# Fitting a nanobody to a Marinomonas DUF427 protein

The surface in question belongs to a DUF427 domain-containing protein from an unclassified Marinomonas. It is a patchwork of strands and loops, with aromatic rings set among polar and charged side chains. The binder was a 125-residue nanobody, changed round by round, each time starting from the best design so far, the template. All structures and effects on binding described here were computed, and none has been checked by experiment.

Target sequence: MLKKAPGFIDNPLHKIVITPSNTTAKVSYEGHVIAMSSHLLILDEAGLSKVVYIPVKDIKMSLLAENQHKTYCPYKGHASYWSLMLEKKTIENLAWGYKSPFLECESLINHLAFYQNKVEIELIG

Starting nanobody: DVQLVESGGGLVQPGGSLRLSCAASGRTSSIYSMGWFRQAPGKAREFVVAIDRFGNTLDAVSLEGRFTISRDNAKNTVYLQINSLRPEDTAVYYCASLMYGHGSIDSDESNVDYWGQGTLVTVSS

The predicted pose of the binder on its target:
């Protein structure tokens, strides 16, 4: 059973909305396709820019390596981070996800998001 | 785009205090968090402190609470109050911002989206 997020105790008007989307997202880096999915979650948090979350099953996880970097969000939980491992280079911490998110964000389980400034994210129709 | 301009650096005596400012301009509504890194001569740049748009803070533990961040939302400005200055605090202090998409305050400099030019703080005996 997932725990309730403690952040909402201090900031009860903080708003997170997670909406399914059938829009296709293609995530790539220098021509390497990392992910392609039509089963997206769109996270809209407190008026911030929307974030696209992609199911792990639609991500080429063999290209990614989890590292020890962690961050904490009092609304979503502890985030884990993944780097892109290519033969000639590593792109550090280009993706994140919540393995055990707080209850209010439980749908984020088994999804990753990608940094828009480190990858190409194309939304197709 | 976002531009960050630091001010307030200079020469100070040990034991003194200094207040740095970082004013953001441009697409400031997209900023998730702002904070400070520093780079001492011959050392790697290190995280100091950050504050997100909701008022949550993250401090580097090694700085023993001598560094306090605050934010003036009306001016899109963050401040770094440095107390009990030591010679080892001599460094170039960089303002940093993370745009939406991170979800958390992040102390990893590779995830910083925008940097200021830096302001030099010199503590001399």
């Amino acid at each position: 059973m997932l725990k309730k997020a403690p952040g909402f105790i201090d900031n009860p008007l903080h708003k997170i909305v997670i909406t399914p989307s059938n829009t296709t997202a293609k995530v790539s880096y220098e021509g390497h396709v990392i992910a392609m999915s039509s089963h997206l979650l769109i996270l809209d948090e407190a008026g911030l820019s929307k974030v696209v979350y992609i199911p792990v099953k639609d991500i080429k996880m063999s290209l990614l390596a989890e590292n020890q970097h962690k961050t904490y969000c009092p609304y979503k939980g502890h985030a884990s981070y993944w780097s892109l491992m290519l033969e000639k280079k590593t792109i550090e911490n280009l993706a994140w996800g919540y393995k055990s998110p707080f209850l209010e964000c439980e749908s984020l389980i088994n999804h990753l998001a990608f940094y828009q400034n480190k990858v190409e994210i194309e939304l197709i129709g | 785009d976002v531009q960050l301009v630091e001010s307030g650096g200079g020469l100070v005596q040990p034991g003194g205090s200094l207040r740095l400012s970082c004013a953001a301009s441009g697409r400031t509504s997209s900023i998730y968090s702002m904070g400070w890194f520093r780079q001492a001569p011959g050392k790697a740049r290190e995280f100091v402190v950050a504050i997100d748009r909701f008022g949550n803070t993250l401090d580097a533990v090694s700085l023993e609470g001598r560094f306090t961040i605050s934010r003036d939302n009306a001016k899109n400005t963050v401040y770094l109050q440095i107390n009990s200055l030591r010679p080892e605090d001599t460094a170039v202090y960089y303002c940093a911002s993370l745009m939406y998409g991170h979800g958390s305050i992040d102390s990893d400099e590779s995830n910083v989206d925008y940097w200021g030019q830096g302001t030099l703080v010199t503590v001399s005996s």

Residues are numbered sequentially along each chain, without an antibody numbering scheme.

## CDR3 and Arg53 of CDR2

The starting nanobody had no reliable modeled position on the target, so its residues had no contacts to assign. Round 1 tried Tyr100Leu in CDR3, trading an aromatic ring for a branched hydrocarbon. It ranked worse, and its placement remained uncertain.

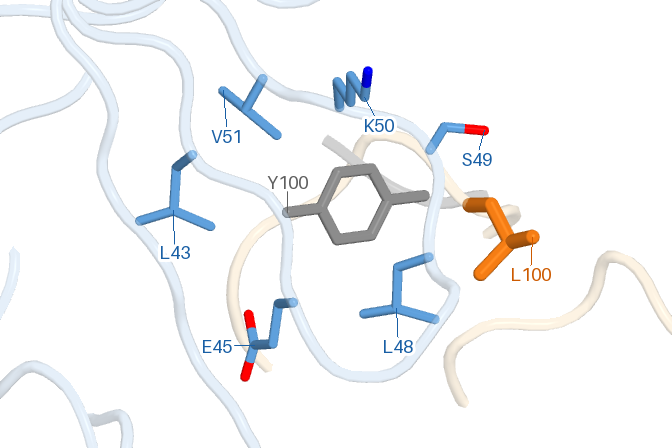
Tyr100Leu near the target's Leu48, Ser49 and Val51, with the old side chain gray, the new one orange and target residues blue. Throughout, dashed lines are the polar contacts of just the one model drawn; the discussion ignores those that don't recur across predictions.

Round 2 put large rings at two small CDR3 positions with Gly103Trp/Ser110Phe. The pair was computed to be unfavorable. The extra hydrophobic surface brought no dependable pose.

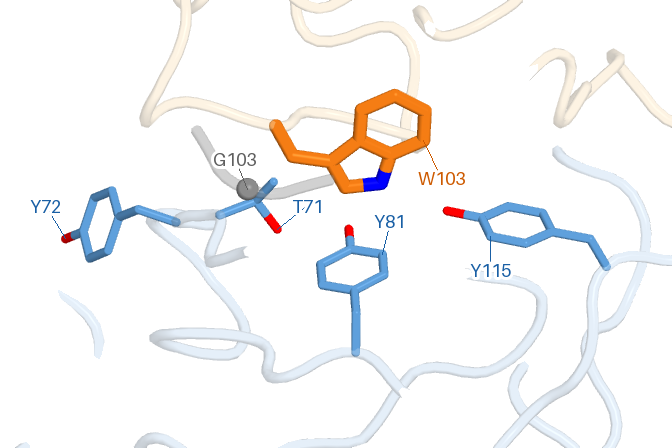
Gly103Trp near the target's Thr71, Tyr72, Tyr81 and Tyr115, with the old binder laid onto the new pose.

Asp106Glu, in round 3, kept a negative charge in CDR3 but lengthened its reach by one carbon. This also ranked worse, with no settled contacts to say why.

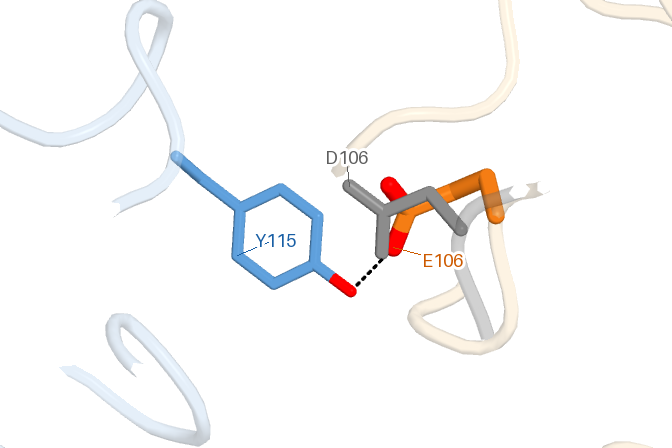
Asp106Glu beside the target's Tyr115.

Round 4 combined Tyr100Trp/His102Phe, enlarging one CDR3 ring and making another nonpolar. The result was unfavorable in the calculation, and the nanobody still lacked a clear position.

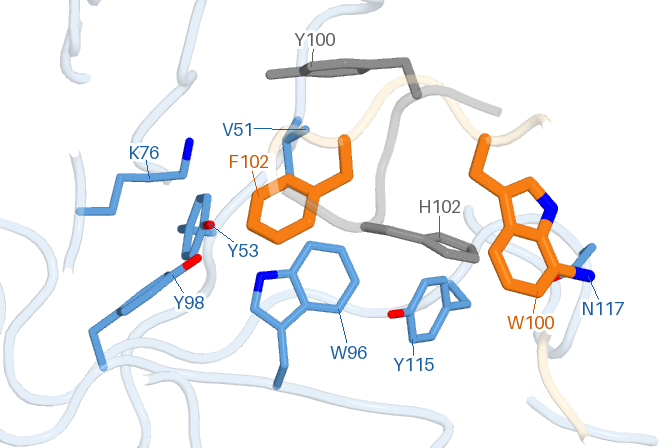
Tyr100Trp/His102Phe with the target's Val51, Trp96, Tyr98 and Tyr115.

In CDR2, round 5 replaced a positive charge with a ring through Arg53Tyr. It ranked below the starting design, which remained the template. No trustworthy interface emerged to explain the difference.

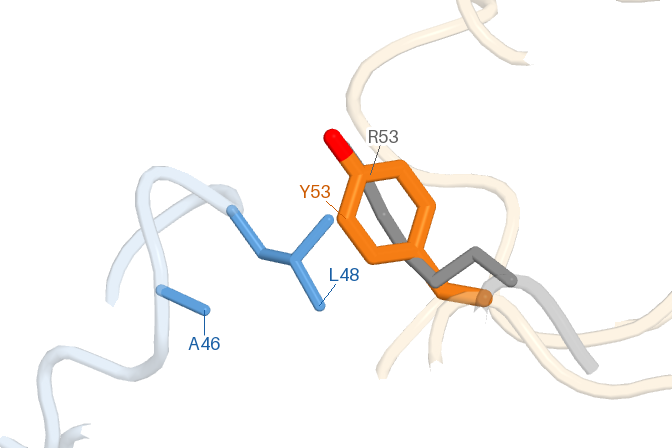
Arg53Tyr near the target's Ala46 and Leu48.

Round 6 made two CDR3 changes, Tyr100Ser/Ser107Thr, removing a ring and adding a methyl group at positions still without known partners. The design ranked far better and became the template. It now had a credible pose, in which Ser100 rested against the target's Ser49 and Thr107 grazed its His69. Since leucine and tryptophan had not helped at position 100, a small polar residue may be what lets the loop sit close. The two changes arrived together, however, so neither can take sole credit.

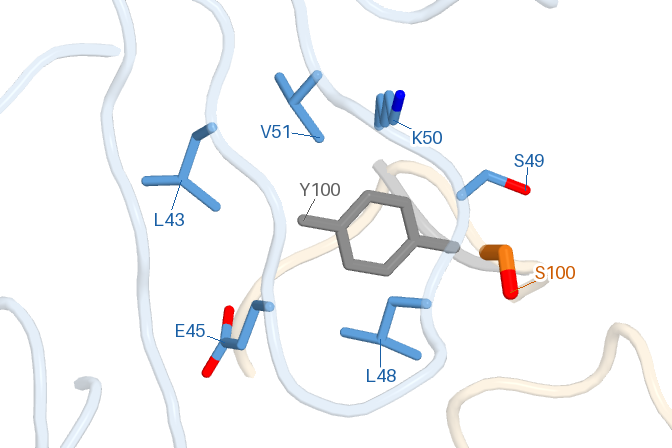
Tyr100Ser with the target's Glu45, Leu48, Ser49 and Val51.

Next door, Gly101 lightly touched the target's Ser49, Val51 and Trp96. Round 7 gave it a methyl group with Gly101Ala, which was computed to be strongly unfavorable. The pose became uncertain again. There may be no room for a side chain here, or the loop may need a backbone shape that only glycine adopts easily.

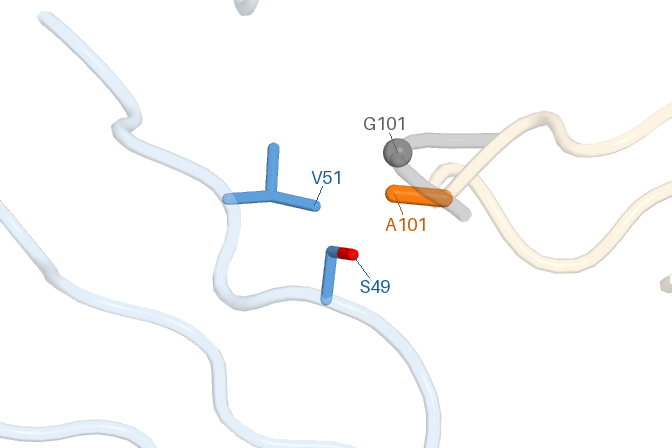
Gly101Ala beside the target's Ser49 and Val51.

## CDR2 and the target's Tyr72 and Pro74

Round 8 tried Asn56Phe/Leu58Gln. Asn56 only skimmed the target's Pro74 and Tyr75, while Leu58 had no consistent partner. The pair ranked better and was carried forward. Phe56 lay against the target's Tyr72 and Pro74, and Gln58 brushed Tyr72, although the binder's Asp106 stopped packing against the target's His69. Tyrosine and proline rings both make good surfaces for a phenyl group, so Phe56 is the likelier contributor, but it was not tested alone.

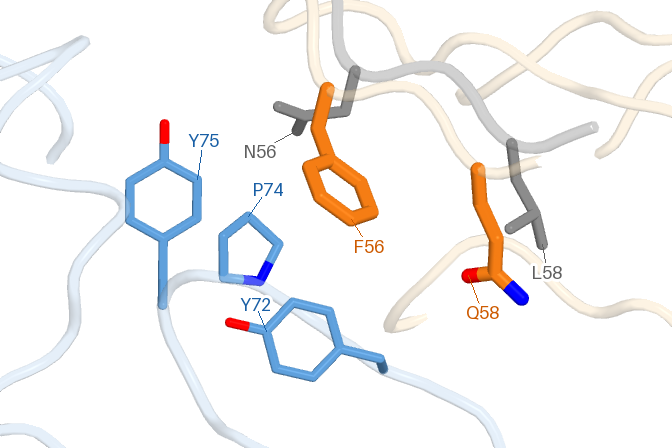
Asn56Phe/Leu58Gln with the target's Tyr72, Pro74 and Tyr75.

## Around the target's Tyr115 and Leu48

The binder's His102 both packed against the target's Tyr115 and hydrogen-bonded to it. Round 9 enlarged it with His102Trp, and the design ranked far worse. No reliable pose survived. Tryptophan can donate a hydrogen bond, but its double ring probably could not reproduce histidine's fit.

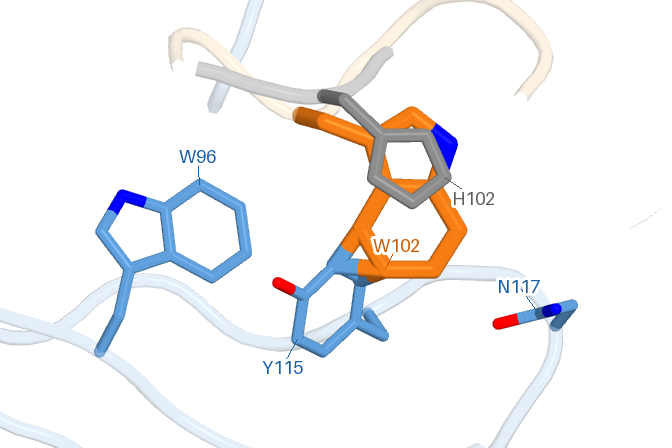
His102Trp among the target's Trp96, Tyr115 and Asn117.

Round 10 paired Tyr32Arg/Ile105Val. Tyr32, in CDR1, leaned on the target's Leu48, and Ile105, in CDR3, made glancing contact with its Thr71 and Tyr72. The combination was computed to be highly unfavorable.

Arg32 kept the Leu48 contact and formed a salt bridge with the target's Glu45, but also approached the positive charge of its Lys76. Val105 touched the same residues as before. The binder's Ser104 gained a backbone-to-backbone hydrogen bond with the target's Tyr72, while three hydrogen bonds disappeared: from the binder's Gly103, Ser104 and Asn111 to the target's Lys76, Thr71 and Asn93, respectively. Charge repulsion and a shifted CDR3 may have outweighed the salt bridge, though the blame cannot be divided between the changes.

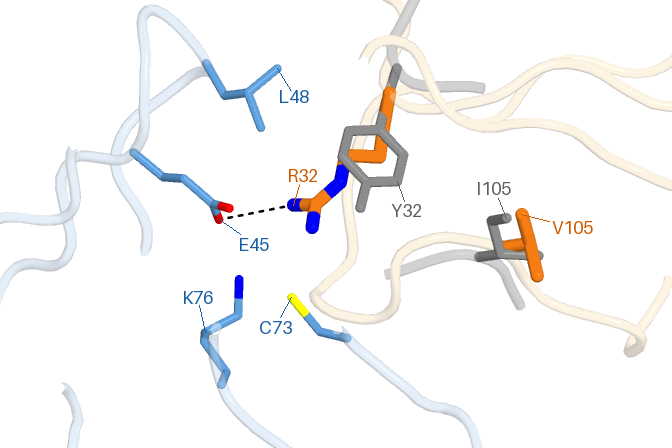
Tyr32Arg/Ile105Val with the target's Glu45, Leu48, Cys73 and Lys76.

Asp106Met/Ser110Thr followed in round 11. Asp106 hydrogen-bonded to the target's His69 and Tyr115 and packed against its Thr71, while Ser110 hydrogen-bonded to its Lys118. This design ranked far below the template and could not be placed with confidence. Threonine retains a hydroxyl, whereas methionine cannot match a carboxylate's hydrogen bonds, making position 106 the more obvious suspect.

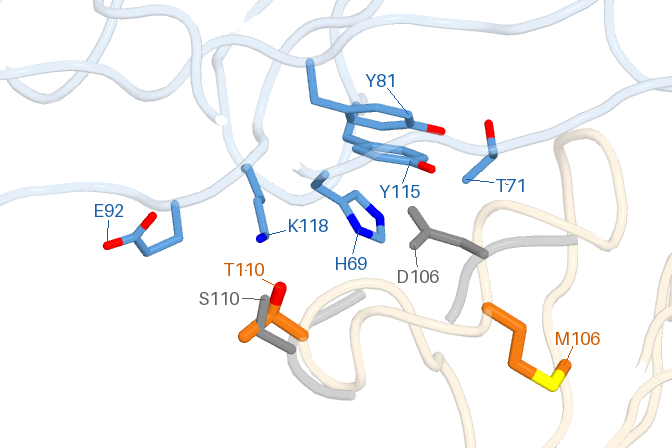
Asp106Met/Ser110Thr laid onto the earlier design's pose, near the target's His69, Thr71, Tyr115 and Lys118.

Round 12 tested Gly103Tyr/Ile105Leu. Gly103 used its backbone to hydrogen-bond with the target's Lys76, and Ile105 still just reached its Thr71 and Tyr72. The computed effect was strongly unfavorable, and the pose was lost. A ring in place of glycine may have crowded or reshaped the loop, although the leucine could also have contributed.

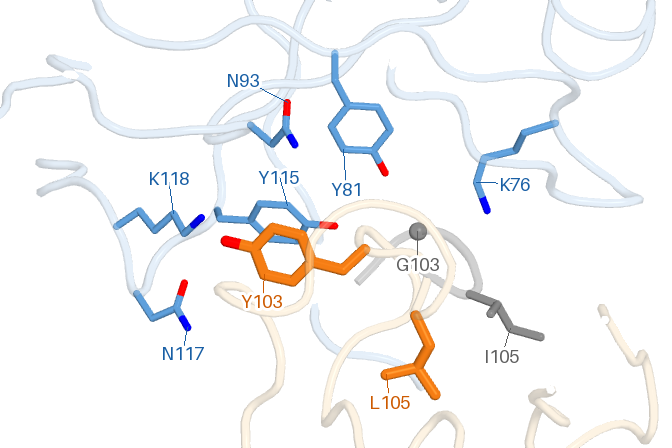
Gly103Tyr/Ile105Leu laid onto the earlier design's pose, near the target's Lys76, Tyr81 and Tyr115.

In round 13, Tyr32Phe removed the hydroxyl from the ring resting on the target's Leu48. It ranked better and became the template.

Phe32 kept that contact, and the differences appeared in CDR3. His102 gained a hydrogen bond to the target's Tyr81 and packing against its Trp96, while Asp108 came near the like charge of its Glu92. Gly103 lost its bond to the target's Lys76, and Ser104 lost its bond to Thr71 and its packing on Cys73. Both bonds had also vanished in round 10, so their loss alone hardly explains that result. A plain hydrocarbon ring may suit leucine and let CDR3 settle differently, but the contacts do not establish the cause.

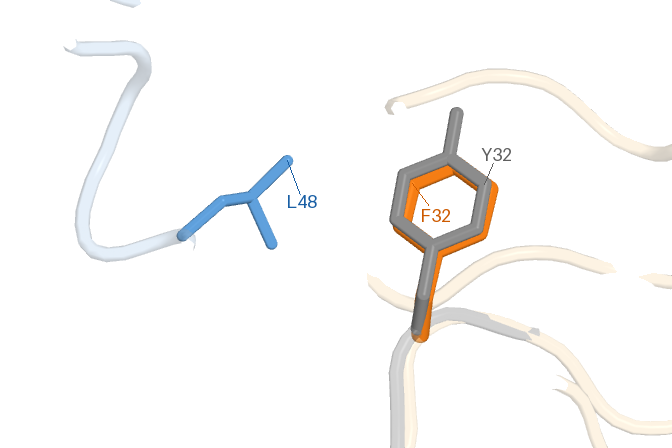
Tyr32Phe against the target's Leu48.

## The target's His14, Ala46 and His69

Round 14 combined Phe54Leu/Asp108Gly. Phe54, in CDR2, nestled against the target's His14, Ala46 and Leu48. Asp108 packed on the target's His69 and hydrogen-bonded to its Asn93, despite the nearby Glu92. The pair ranked far worse, leaving no dependable pose. Any relief from charge repulsion came at the cost of altering two well-connected side chains.

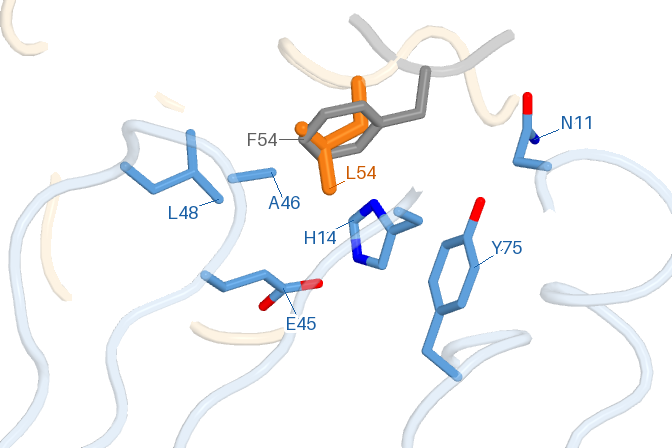
Phe54Leu with the target's His14, Ala46, Leu48 and Tyr75.

Round 15 made Phe54Leu alone, at the same three-residue patch. It too was computed to be strongly unfavorable, with no clear placement. Leucine is hydrophobic, but it probably lacks the broad, flat face needed to span these residues. This change was enough to account for the previous round's drop, so the effect of Asp108Gly remained unknown.

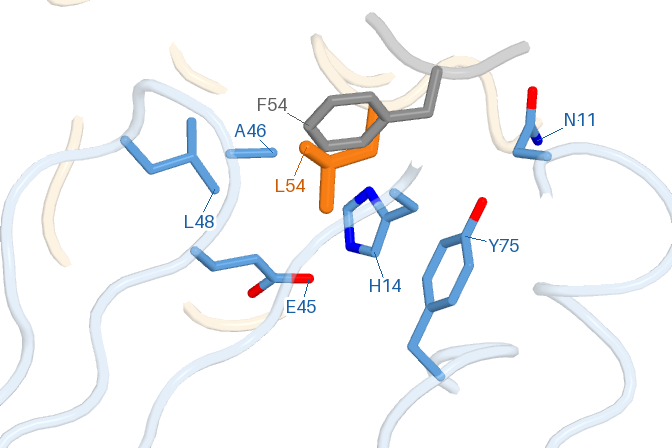
Phe54Leu on its own, near the target's His14, Ala46 and Leu48.

Gly101Pro/Thr107Ser came in round 16. Gly101 lay in light contact with the target's Ser49 and Val51, and Thr107 with its His69. The design ranked far worse and lost its defined pose. Proline adds bulk and restricts the backbone, which fits the earlier result with alanine, though the return to serine at 107 was not assessed separately.

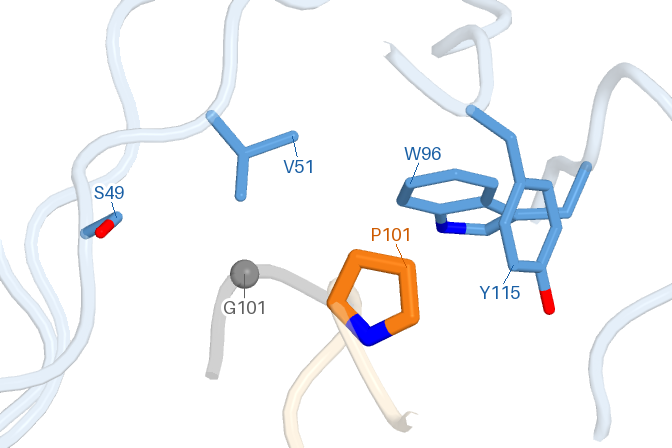
Gly101Pro near the target's Ser49, Val51, Trp96 and Tyr115.

Round 17 applied Asp106Leu to the residue that bonded with the target's His69 and Tyr115 and rested on its Thr71. The change was computed to be highly unfavorable, and no convincing pose remained. Leucine branches like aspartate but cannot make its hydrogen bonds. Glutamate had also ranked worse, albeit before there was a reliable pose, so reach may matter along with polarity.

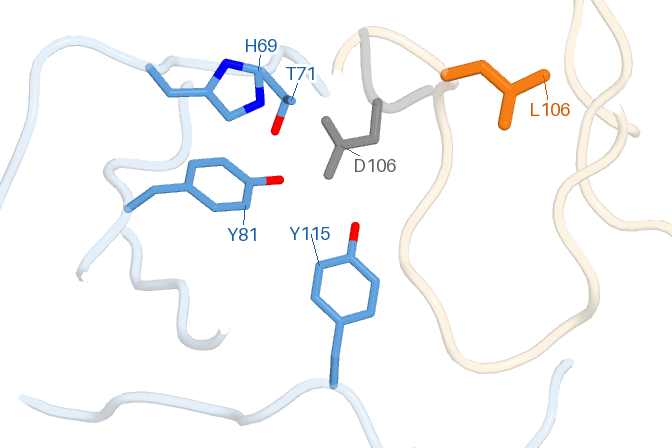
Asp106Leu laid onto the earlier design's pose, near the target's His69, Thr71, Tyr81 and Tyr115.

## The whole interface

The best design was the round 13 template, carrying Tyr32Phe/Asn56Phe/Leu58Gln/Tyr100Ser/Ser107Thr. It ranked far better than the start and had a confidently predicted interface.

Final nanobody: DVQLVESGGGLVQPGGSLRLSCAASGRTSSIFSMGWFRQAPGKAREFVVAIDRFGFTQDAVSLEGRFTISRDNAKNTVYLQINSLRPEDTAVYYCASLMSGHGSIDTDESNVDYWGQGTLVTVSS

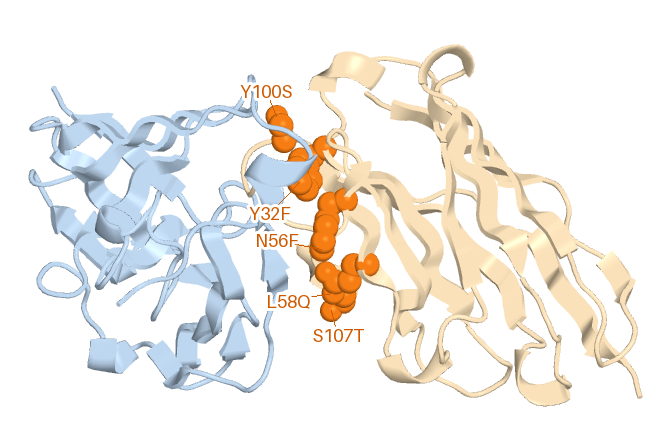
The final complex, with the target pale blue, the binder pale orange and side chains that differ from the start shown as orange spheres.

The predictions favor aromatic packing on one part of this surface. The target's Leu48 gathered the binder's Phe32, Arg53, Phe54 and Ser100, with Phe54 also covering the target's His14 and Ala46. Phenylalanine was preferred to tyrosine at 32 and to leucine at 54, and at 56 it lay on the target's Tyr72 and Pro74.

In CDR3, they favor compact polar side chains. Ser100 hydrogen-bonded to the target's Ser49. His102 bonded to its Tyr81 and Tyr115 while packing on both and on Trp96, and Asp106 linked its His69 and Tyr115. Asp108 and Asn111 bonded to the target's Asn93, and Ser110 and Asn111 to its Lys118, although these three binder positions were never changed in isolation.

The predictions argue against bulk at 100 and 102, replacing glycine at 101, and hydrophobic residues at 106. Large rings at 103 and a positive charge at 32 also look risky, on the weaker evidence of paired changes. Overall, they favor phenyl rings from CDR1 and CDR2 beside a CDR3 that keeps its glycines and its short hydrogen-bonding side chains.